# Reading a Binder Interface One Swap at a Time

## The surface being covered

The target is a DUF3592 domain-containing protein, and the surface the binder is meant to cover is mostly strand, edged by a few loops. It mixes acidic side chains, tyrosines, histidines and several glycines, so it offers charge, flat aromatic rings and exposed backbone within one patch. All structures and binding effects described here are computed predictions; none has been measured.

Target sequence: MAGIFLVDSIRLWLHRRNRQKKLQLAQSWPVIAAEVNHWAVVQADEEANAFGVPFQIEAGFHFRLNGEYYGGYFRSVALAGGEAERLAKGTPIVNVRYNPANPDAVAVLAEDNTSSLPFKVFSS

The binder is a 73-residue minibinder, and each swap below is made in the best design so far, called the baseline.

Starting binder sequence: EKIEFTVDVEDSDEEESTKIVDLPDGGIARVNIYRLSQGRLLLQIRIRYKGKRYFYLIVIDSSEKTVTFTFNN

Backbone model:
């Protein structure tokens, strides 16, 4: 029991550290406007839904770079059902960062998508 | 002409993974797989086949073990 619990804690710490390192690296990455092509309104997970049944938007996006297509996804903050449905009807542009040495590595940061989008995003 | 290929999307602990599938006549499909919430996967499919490039985004249930994809050349 105790050994399993310790391994899970180390695994969680490593995941958080790796995500934070990726976000630090992304600070130097160029920004490009990406087209959102797929929207789904989903029930918010436990972390986002503290007091009810709020929803989240999950979306896939793509952009072109040097004649090639690249893509990723993002997840919104928790939203009321009306907001989630209204947003899902659109095909918004999302600003994304990409690693120019490996454009499969992308990040969607809130600071790049300010009040022009009604939601915050997480990096994929 | 319709081209068909299959991607193994079996369970993985990684949030993101990439599969490369060889196609007939030297074609290549690169499939990026993103794990979404509530047991779903987003597939980004980039294809190079006979001098043309194709791009698709699809969402599937992560209970699938493989996915068969078809595109027109």
């Amino acid at each position: 029991m105790a050994g399993i619990f310790l391994v899970d804690s180390i695994r969680l710490w490593l995941h958080r550290r790796n995500r934070q390192k990726k976000l630090q690296l992304a600070q130097s990455w160029p920004v490009i406007a990406a087209e959102v092509n797929h929207w789904a309104v989903v029930q918010a997970d436990e972390e986002a839904n503290a007091f009810g049944v709020p929803f989240q938007i999950e979306a896939g996006f793509h952009f072109r770079l040097n004649g090639e297509y690249y893509g990723g996804y993002f997840r919104s903050v928790a939203l009321a059902g009306g907001e989630a449905e209204r947003l899902a009807k659109g095909t918004p542009i999302v600003n994304v960062r990409y690693n120019p040495a490996n454009p499969d590595a992308v990040a969607v940061l809130a600071e790049d998508n300010t009040s022009s989008l009604p939601f915050k995003v997480f990096s994929s | 002409e319709k081209i068909e290929f299959t991607v193994d999307v079996e369970d993985s602990d990684e949030e993101e993974s990439t599969k490369i599938v060889d196609l007939p006549d030297g074609g290549i499909a690169r499939v990026n797989i993103y794990r979404l919430s509530q047991g779903r996967l987003l597939l980004q499919i980039r294809i190079r086949y006979k001098g043309k490039r194709y791009f698709y985004l699809i969402v599937i249930d992560s209970s699938e073990k493989t996915v068969t994809f078809t595109f027109n050349n």

On the target, the acidic residues to keep in mind are E58, E68 and D104. The tyrosines are Y69, Y70 and Y73, and G60, G71 and G72 are places where little side chain covers the backbone. N37 and H38 add polar groups. The starting binder has no dependable predicted pose, so its contacts cannot be read, and reasoning about it has to lean on general chemistry.

## The binder's second, third and fourth strands

Introduced into the baseline, N32K is predicted to produce no net change in binding to the target. Position 32 is in the binder's third strand, and the swap trades a neutral polar side chain for a longer, positively charged one. Neither version has a pose clear enough to show what the residue touches, so the contacts cannot explain the tie. The baseline keeps N32.

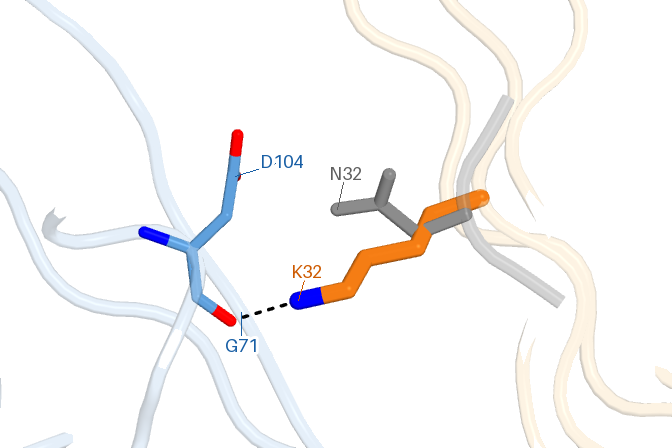
Close-up of N32K, with the old side chain in gray, the new one in orange, and the target's G71 and D104 in blue. Throughout, dashed lines are the polar contacts of just the one model drawn; the text goes by what most predictions agree on, which may be fewer bonds.

Per the model, binding after R46E moves downward relative to the baseline. R46 is in the binder's fourth strand, and the swap turns a positive charge into a negative one. No contacts can be read before or after, but the target surface carries several acidic residues, and a negative side chain facing them would probably be repelled. R46 stays.

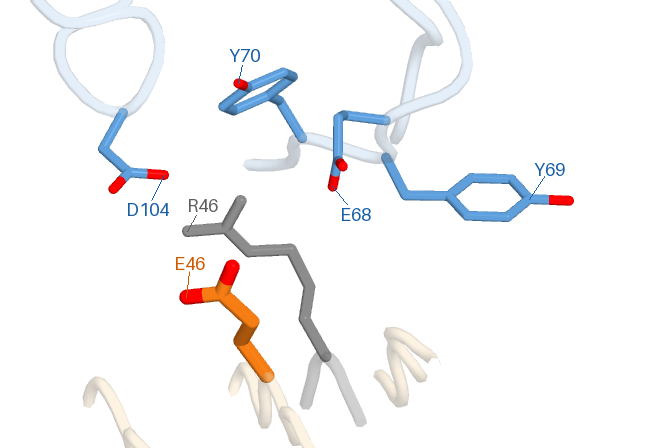
Close-up of R46E, with the target's E68, Y69, Y70 and D104 drawn.

R48M likely leaves complex formation unaffected, according to the prediction. Two residues along the same strand, this variant also gives up an arginine's positive charge, here for a flexible, uncharged side chain. With no reliable pose for either version, the most one can infer is that charge at position 48 matters little. R48 remains in the baseline.

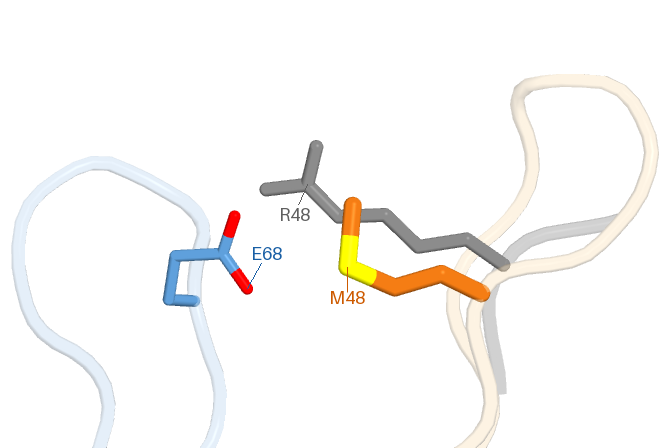
Close-up of R48M, with the target's E68 drawn.

Introduced into the baseline, R35K is expected to bring no net change in binding to the target. Position 35 is in the third strand, and the swap keeps the positive charge while changing the group that carries it. The contacts are again unreadable, though the preserved charge may be why the two versions rank alike. R35 stays.

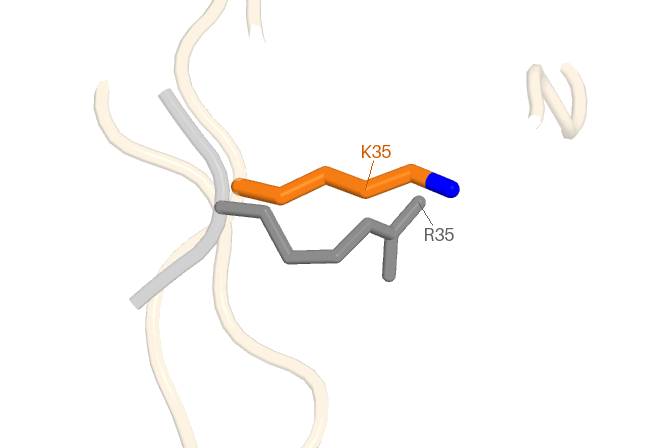
Close-up of R35K, where no target residue lies close enough to be drawn.

Per the model, binding after E16R moves neither up nor down relative to the baseline. E16 is in the second strand, and this is a full reversal from negative to positive. Such a change would be expected to matter beside a strongly charged partner, so the tie hints that position 16 has none, but no trustworthy pose is available to check this. E16 is kept.

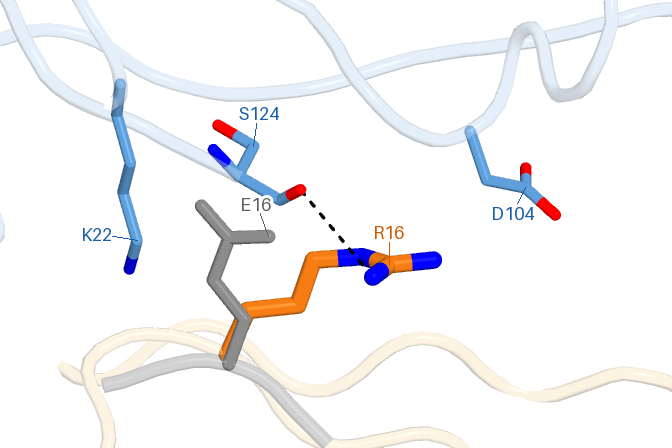
Close-up of E16R, with the target's K22, D104 and S124 drawn.

R40Y likely disfavors complex formation, the model suggests. R40 sits in the fourth strand, and the variant replaces its positive charge with an aromatic ring. The pose is not settled in either version, so no specific lost contact can be named. A plausible reason is the missing charge, since tyrosine cannot offer an acidic target residue the same attraction. R40 stays in the baseline.

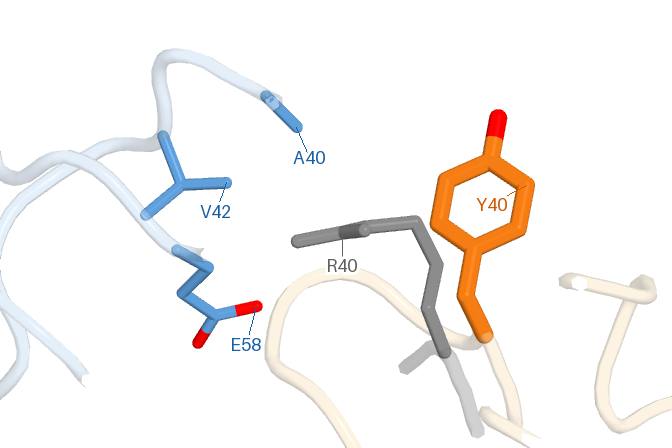
Close-up of R40Y, with the target's A40, V42 and E58 drawn.

Introduced into the baseline, Y34F is predicted to make no net difference to binding to the target. The swap, in the third strand, removes only tyrosine's hydroxyl and leaves the aromatic ring. The model gives no firm contacts for either side chain, but the result would fit a position where the ring counts for more than the hydroxyl. Y34 is retained.

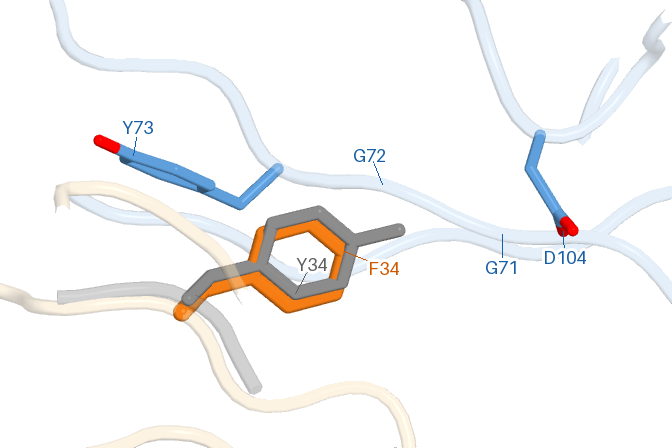
Close-up of Y34F, with the target's G71, G72, Y73 and D104 drawn.

Per the model, binding after R46Y moves downward relative to the baseline. This returns to position 46 with a neutral aromatic side chain in place of a negative one. The two variants there, glutamate and tyrosine, share one feature, the loss of arginine's positive charge, and both are predicted to bind less well. That makes the charge the likeliest reason, even without a readable pose. R46 stays.

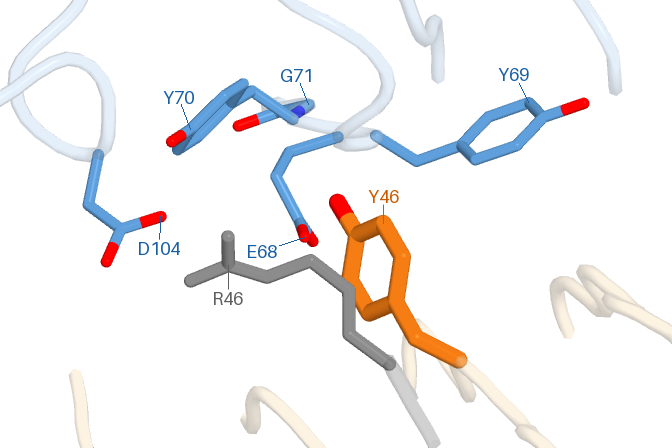
Close-up of R46Y, with the target's E68, Y69, Y70, G71 and D104 drawn.

## A loop and the last strand

S62A likely favors complex formation, by the model's estimate. S62 is in a binder loop, and the swap removes a small polar hydroxyl. The old contacts are unknown, and the new alanine makes no lasting contact with the target, so nothing at the interface accounts for the gain. The effect may be indirect, but its cause stays open. A62 is carried forward into the new baseline.

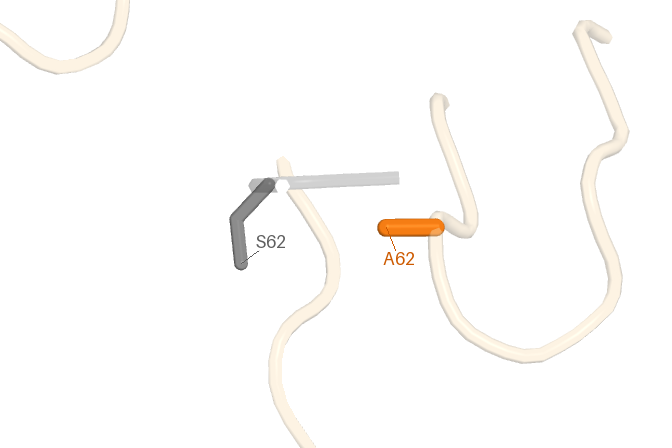
Close-up of S62A, with the old binder laid onto the new pose; no target residue is close enough to be drawn.

Introduced into the baseline, N73V is predicted to produce a loss in binding to the target. N73 is the binder's last residue, at the end of its sixth strand, and in the baseline it rests against the target's Y69. Valine is similar in size but has no polar group, and the variant loses its dependable pose altogether. Loss of polarity beside Y69 is a possible cause. N73 stays.

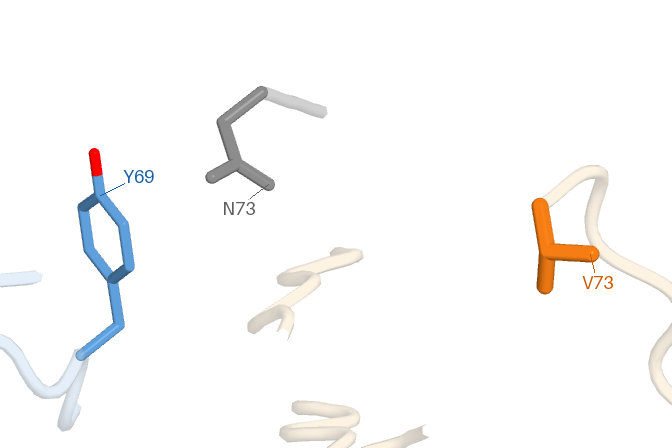
Close-up of N73V, with the variant laid onto the earlier design's pose and the target's Y69 drawn.

## The turn between strands three and four

Per the model, binding after R40L moves sharply downward relative to the baseline. Here the contact at stake is visible: in the baseline, the binder's R40 forms a salt bridge with the target's E58. Leucine has no charge to pair with glutamate, and the variant has no reliable pose. Like R40Y, it removes the positive charge, and both are predicted to weaken binding, which supports the charge as the reason. R40 stays.

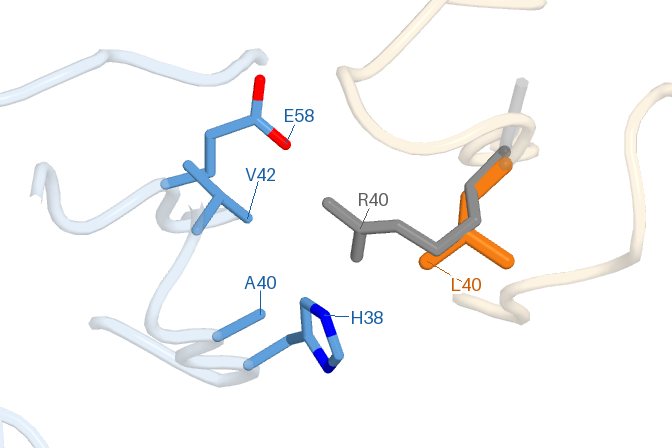
Close-up of R40L, with the target's H38, A40, V42 and E58 drawn.

Q38E likely leaves complex formation unaffected in the model. Q38 is in the loop before the fourth strand, where it only grazes the target's V42 and Q43. Glutamate is nearly the same size but negatively charged, and it has the same slight contacts. A side chain that engages so little probably has little to lose. Q38 is kept.

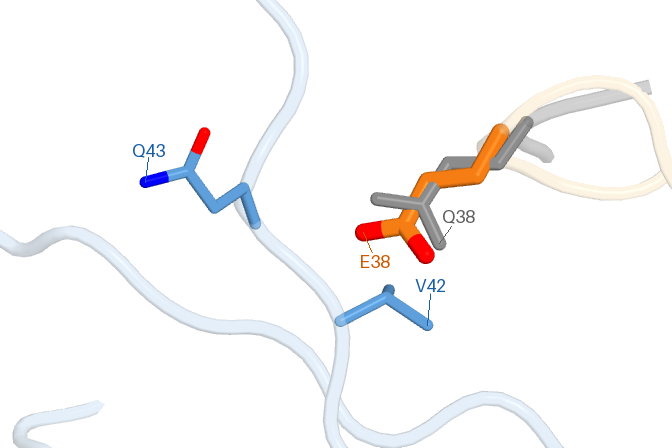
Close-up of Q38E, with the target's V42 and Q43 drawn.

## The asparagine and glycine side of the interface

Introduced into the baseline, L57E is predicted to produce a large gain in binding to the target. Position 57 is in the binder's fifth strand, where leucine has only light contact with the target's N37 and H62. Glutamate instead hydrogen-bonds to N37 and packs against it. A polar side chain probably suits this polar neighbor better than an oily one. Contacts also shift elsewhere: R53 now packs on the target's Y69, while N32 loses a hydrogen bond to D104. E57 joins A62 in the new baseline.

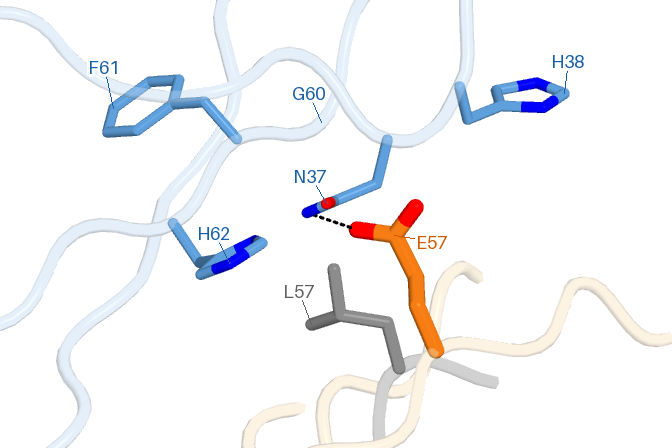
Close-up of L57E, with the target's N37, H38, G60, F61 and H62 drawn.

Per the model, binding after Q44M moves steeply downward relative to the baseline. Q44, in the fourth strand, packs on the target's G71 and G72, and its side chain hydrogen-bonds to the backbone of F61 and G72. Methionine keeps the packing but loses both hydrogen bonds, which its nonpolar side chain is poorly suited to replace. New contacts elsewhere, including one from Y34 to the backbone of G71, evidently do not make up for this. Q44 stays.

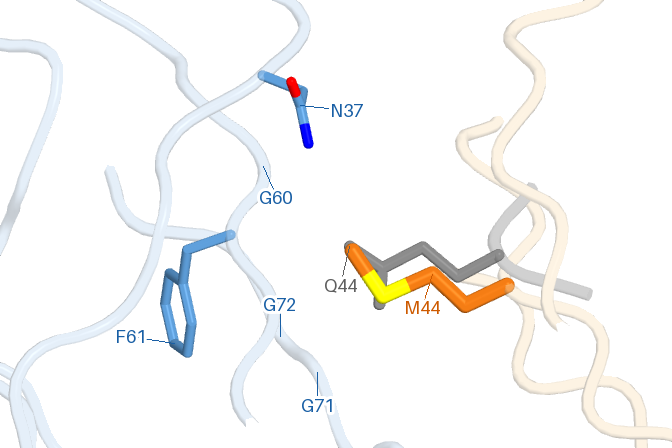
Close-up of Q44M, with the target's N37, G60, F61, G71 and G72 drawn.

L36I likely favors complex formation, on the model's prediction. In the third strand, both leucine and isoleucine pack on the target's E58 and Y73, and the two are equal in size and equally nonpolar. Nearby, S37 gains packing on V42, while R35 loses a hydrogen bond from its backbone to R75. These small exchanges do not clearly explain the improvement. I36 is carried forward, alongside E57 and A62.

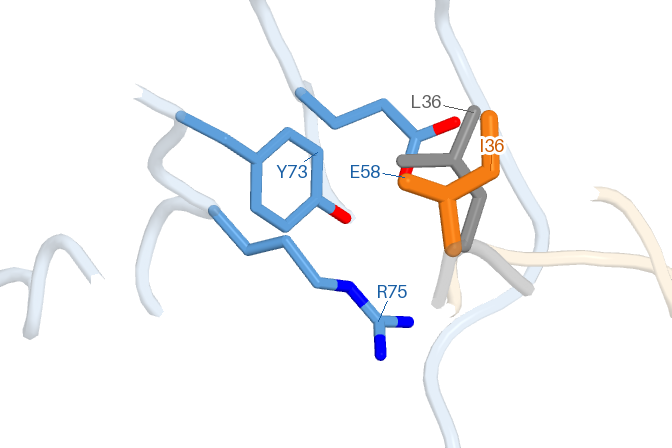
Close-up of L36I, with the target's E58, Y73 and R75 drawn.

Introduced into the baseline, Q44G is predicted to produce a severe loss in binding to the target. Glycine has no side chain, so the hydrogen bonds to the backbone of F61 and G72 disappear along with the packing on G71 and G72. L42 also loses its packing on Y73. Methionine kept the packing here and still fared far worse, so the missing hydrogen bonds are the likeliest shared cause. Q44 stays.

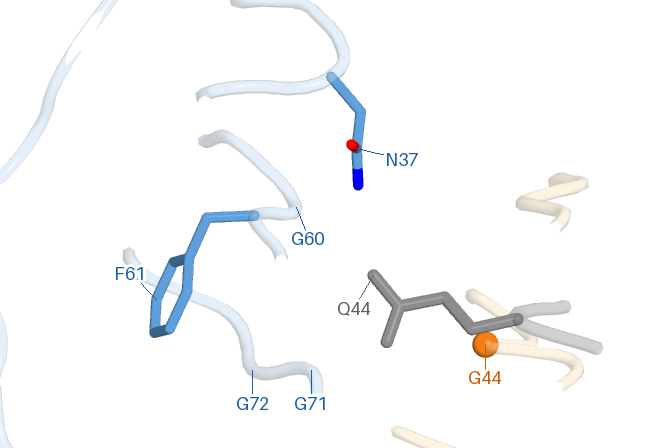
Close-up of Q44G, with the target's N37, G60, F61, G71 and G72 drawn.

## What this target wants from a binder

The best design overall carries S62A, L57E and L36I, and it is predicted to bind far better than the starting binder, with a confident pose.

Final binder sequence: EKIEFTVDVEDSDEEESTKIVDLPDGGIARVNIYRISQGRLLLQIRIRYKGKRYFYEIVIDASEKTVTFTFNN

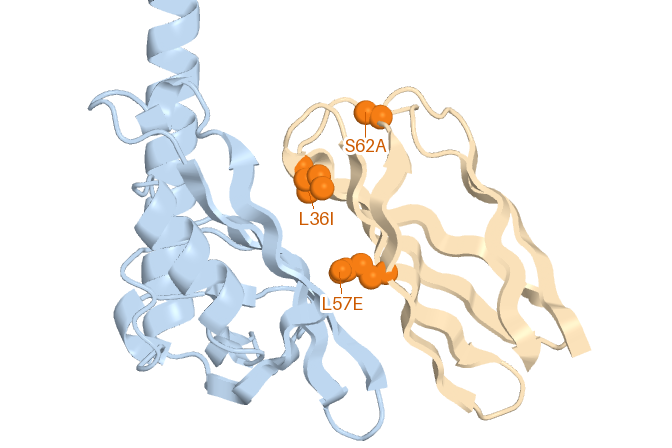
The whole final complex, with the target in pale blue, the binder in pale orange, and the side chains that differ from the start as orange spheres.

The predictions favor positive charge where the binder meets the target's acidic residues. R40 pairs with E58, and R46 pairs with D104 while also reaching Y69 and Y70. Every swap tried at these two positions removes the charge and is predicted to weaken binding. R30 with D104 and R53 with E68 follow the same logic, though neither is tested. Positive charge is not needed everywhere, since R48M changes nothing.

Beside the target's glycines, position 44 favors a polar side chain long enough to hydrogen-bond with exposed backbone. Packing alone, as with methionine, looks insufficient. At position 57, glutamate suits N37 better than leucine does.

Nonpolar and aromatic side chains serve the tyrosine-rich parts: I36 and L42 pack on Y73, F55 packs on H62 and Y69, and Y34 lies against G72 and Y73. Phenylalanine appears tolerated at 34, although that comparison was made without a reliable pose. Isoleucine is preferred over leucine at 36 for reasons the contacts leave unclear, and the benefit of A62 is just as unexplained.

What the predictions advise against is removing the charge at 40 or 46, giving up the polar reach at 44, or placing valine at 73.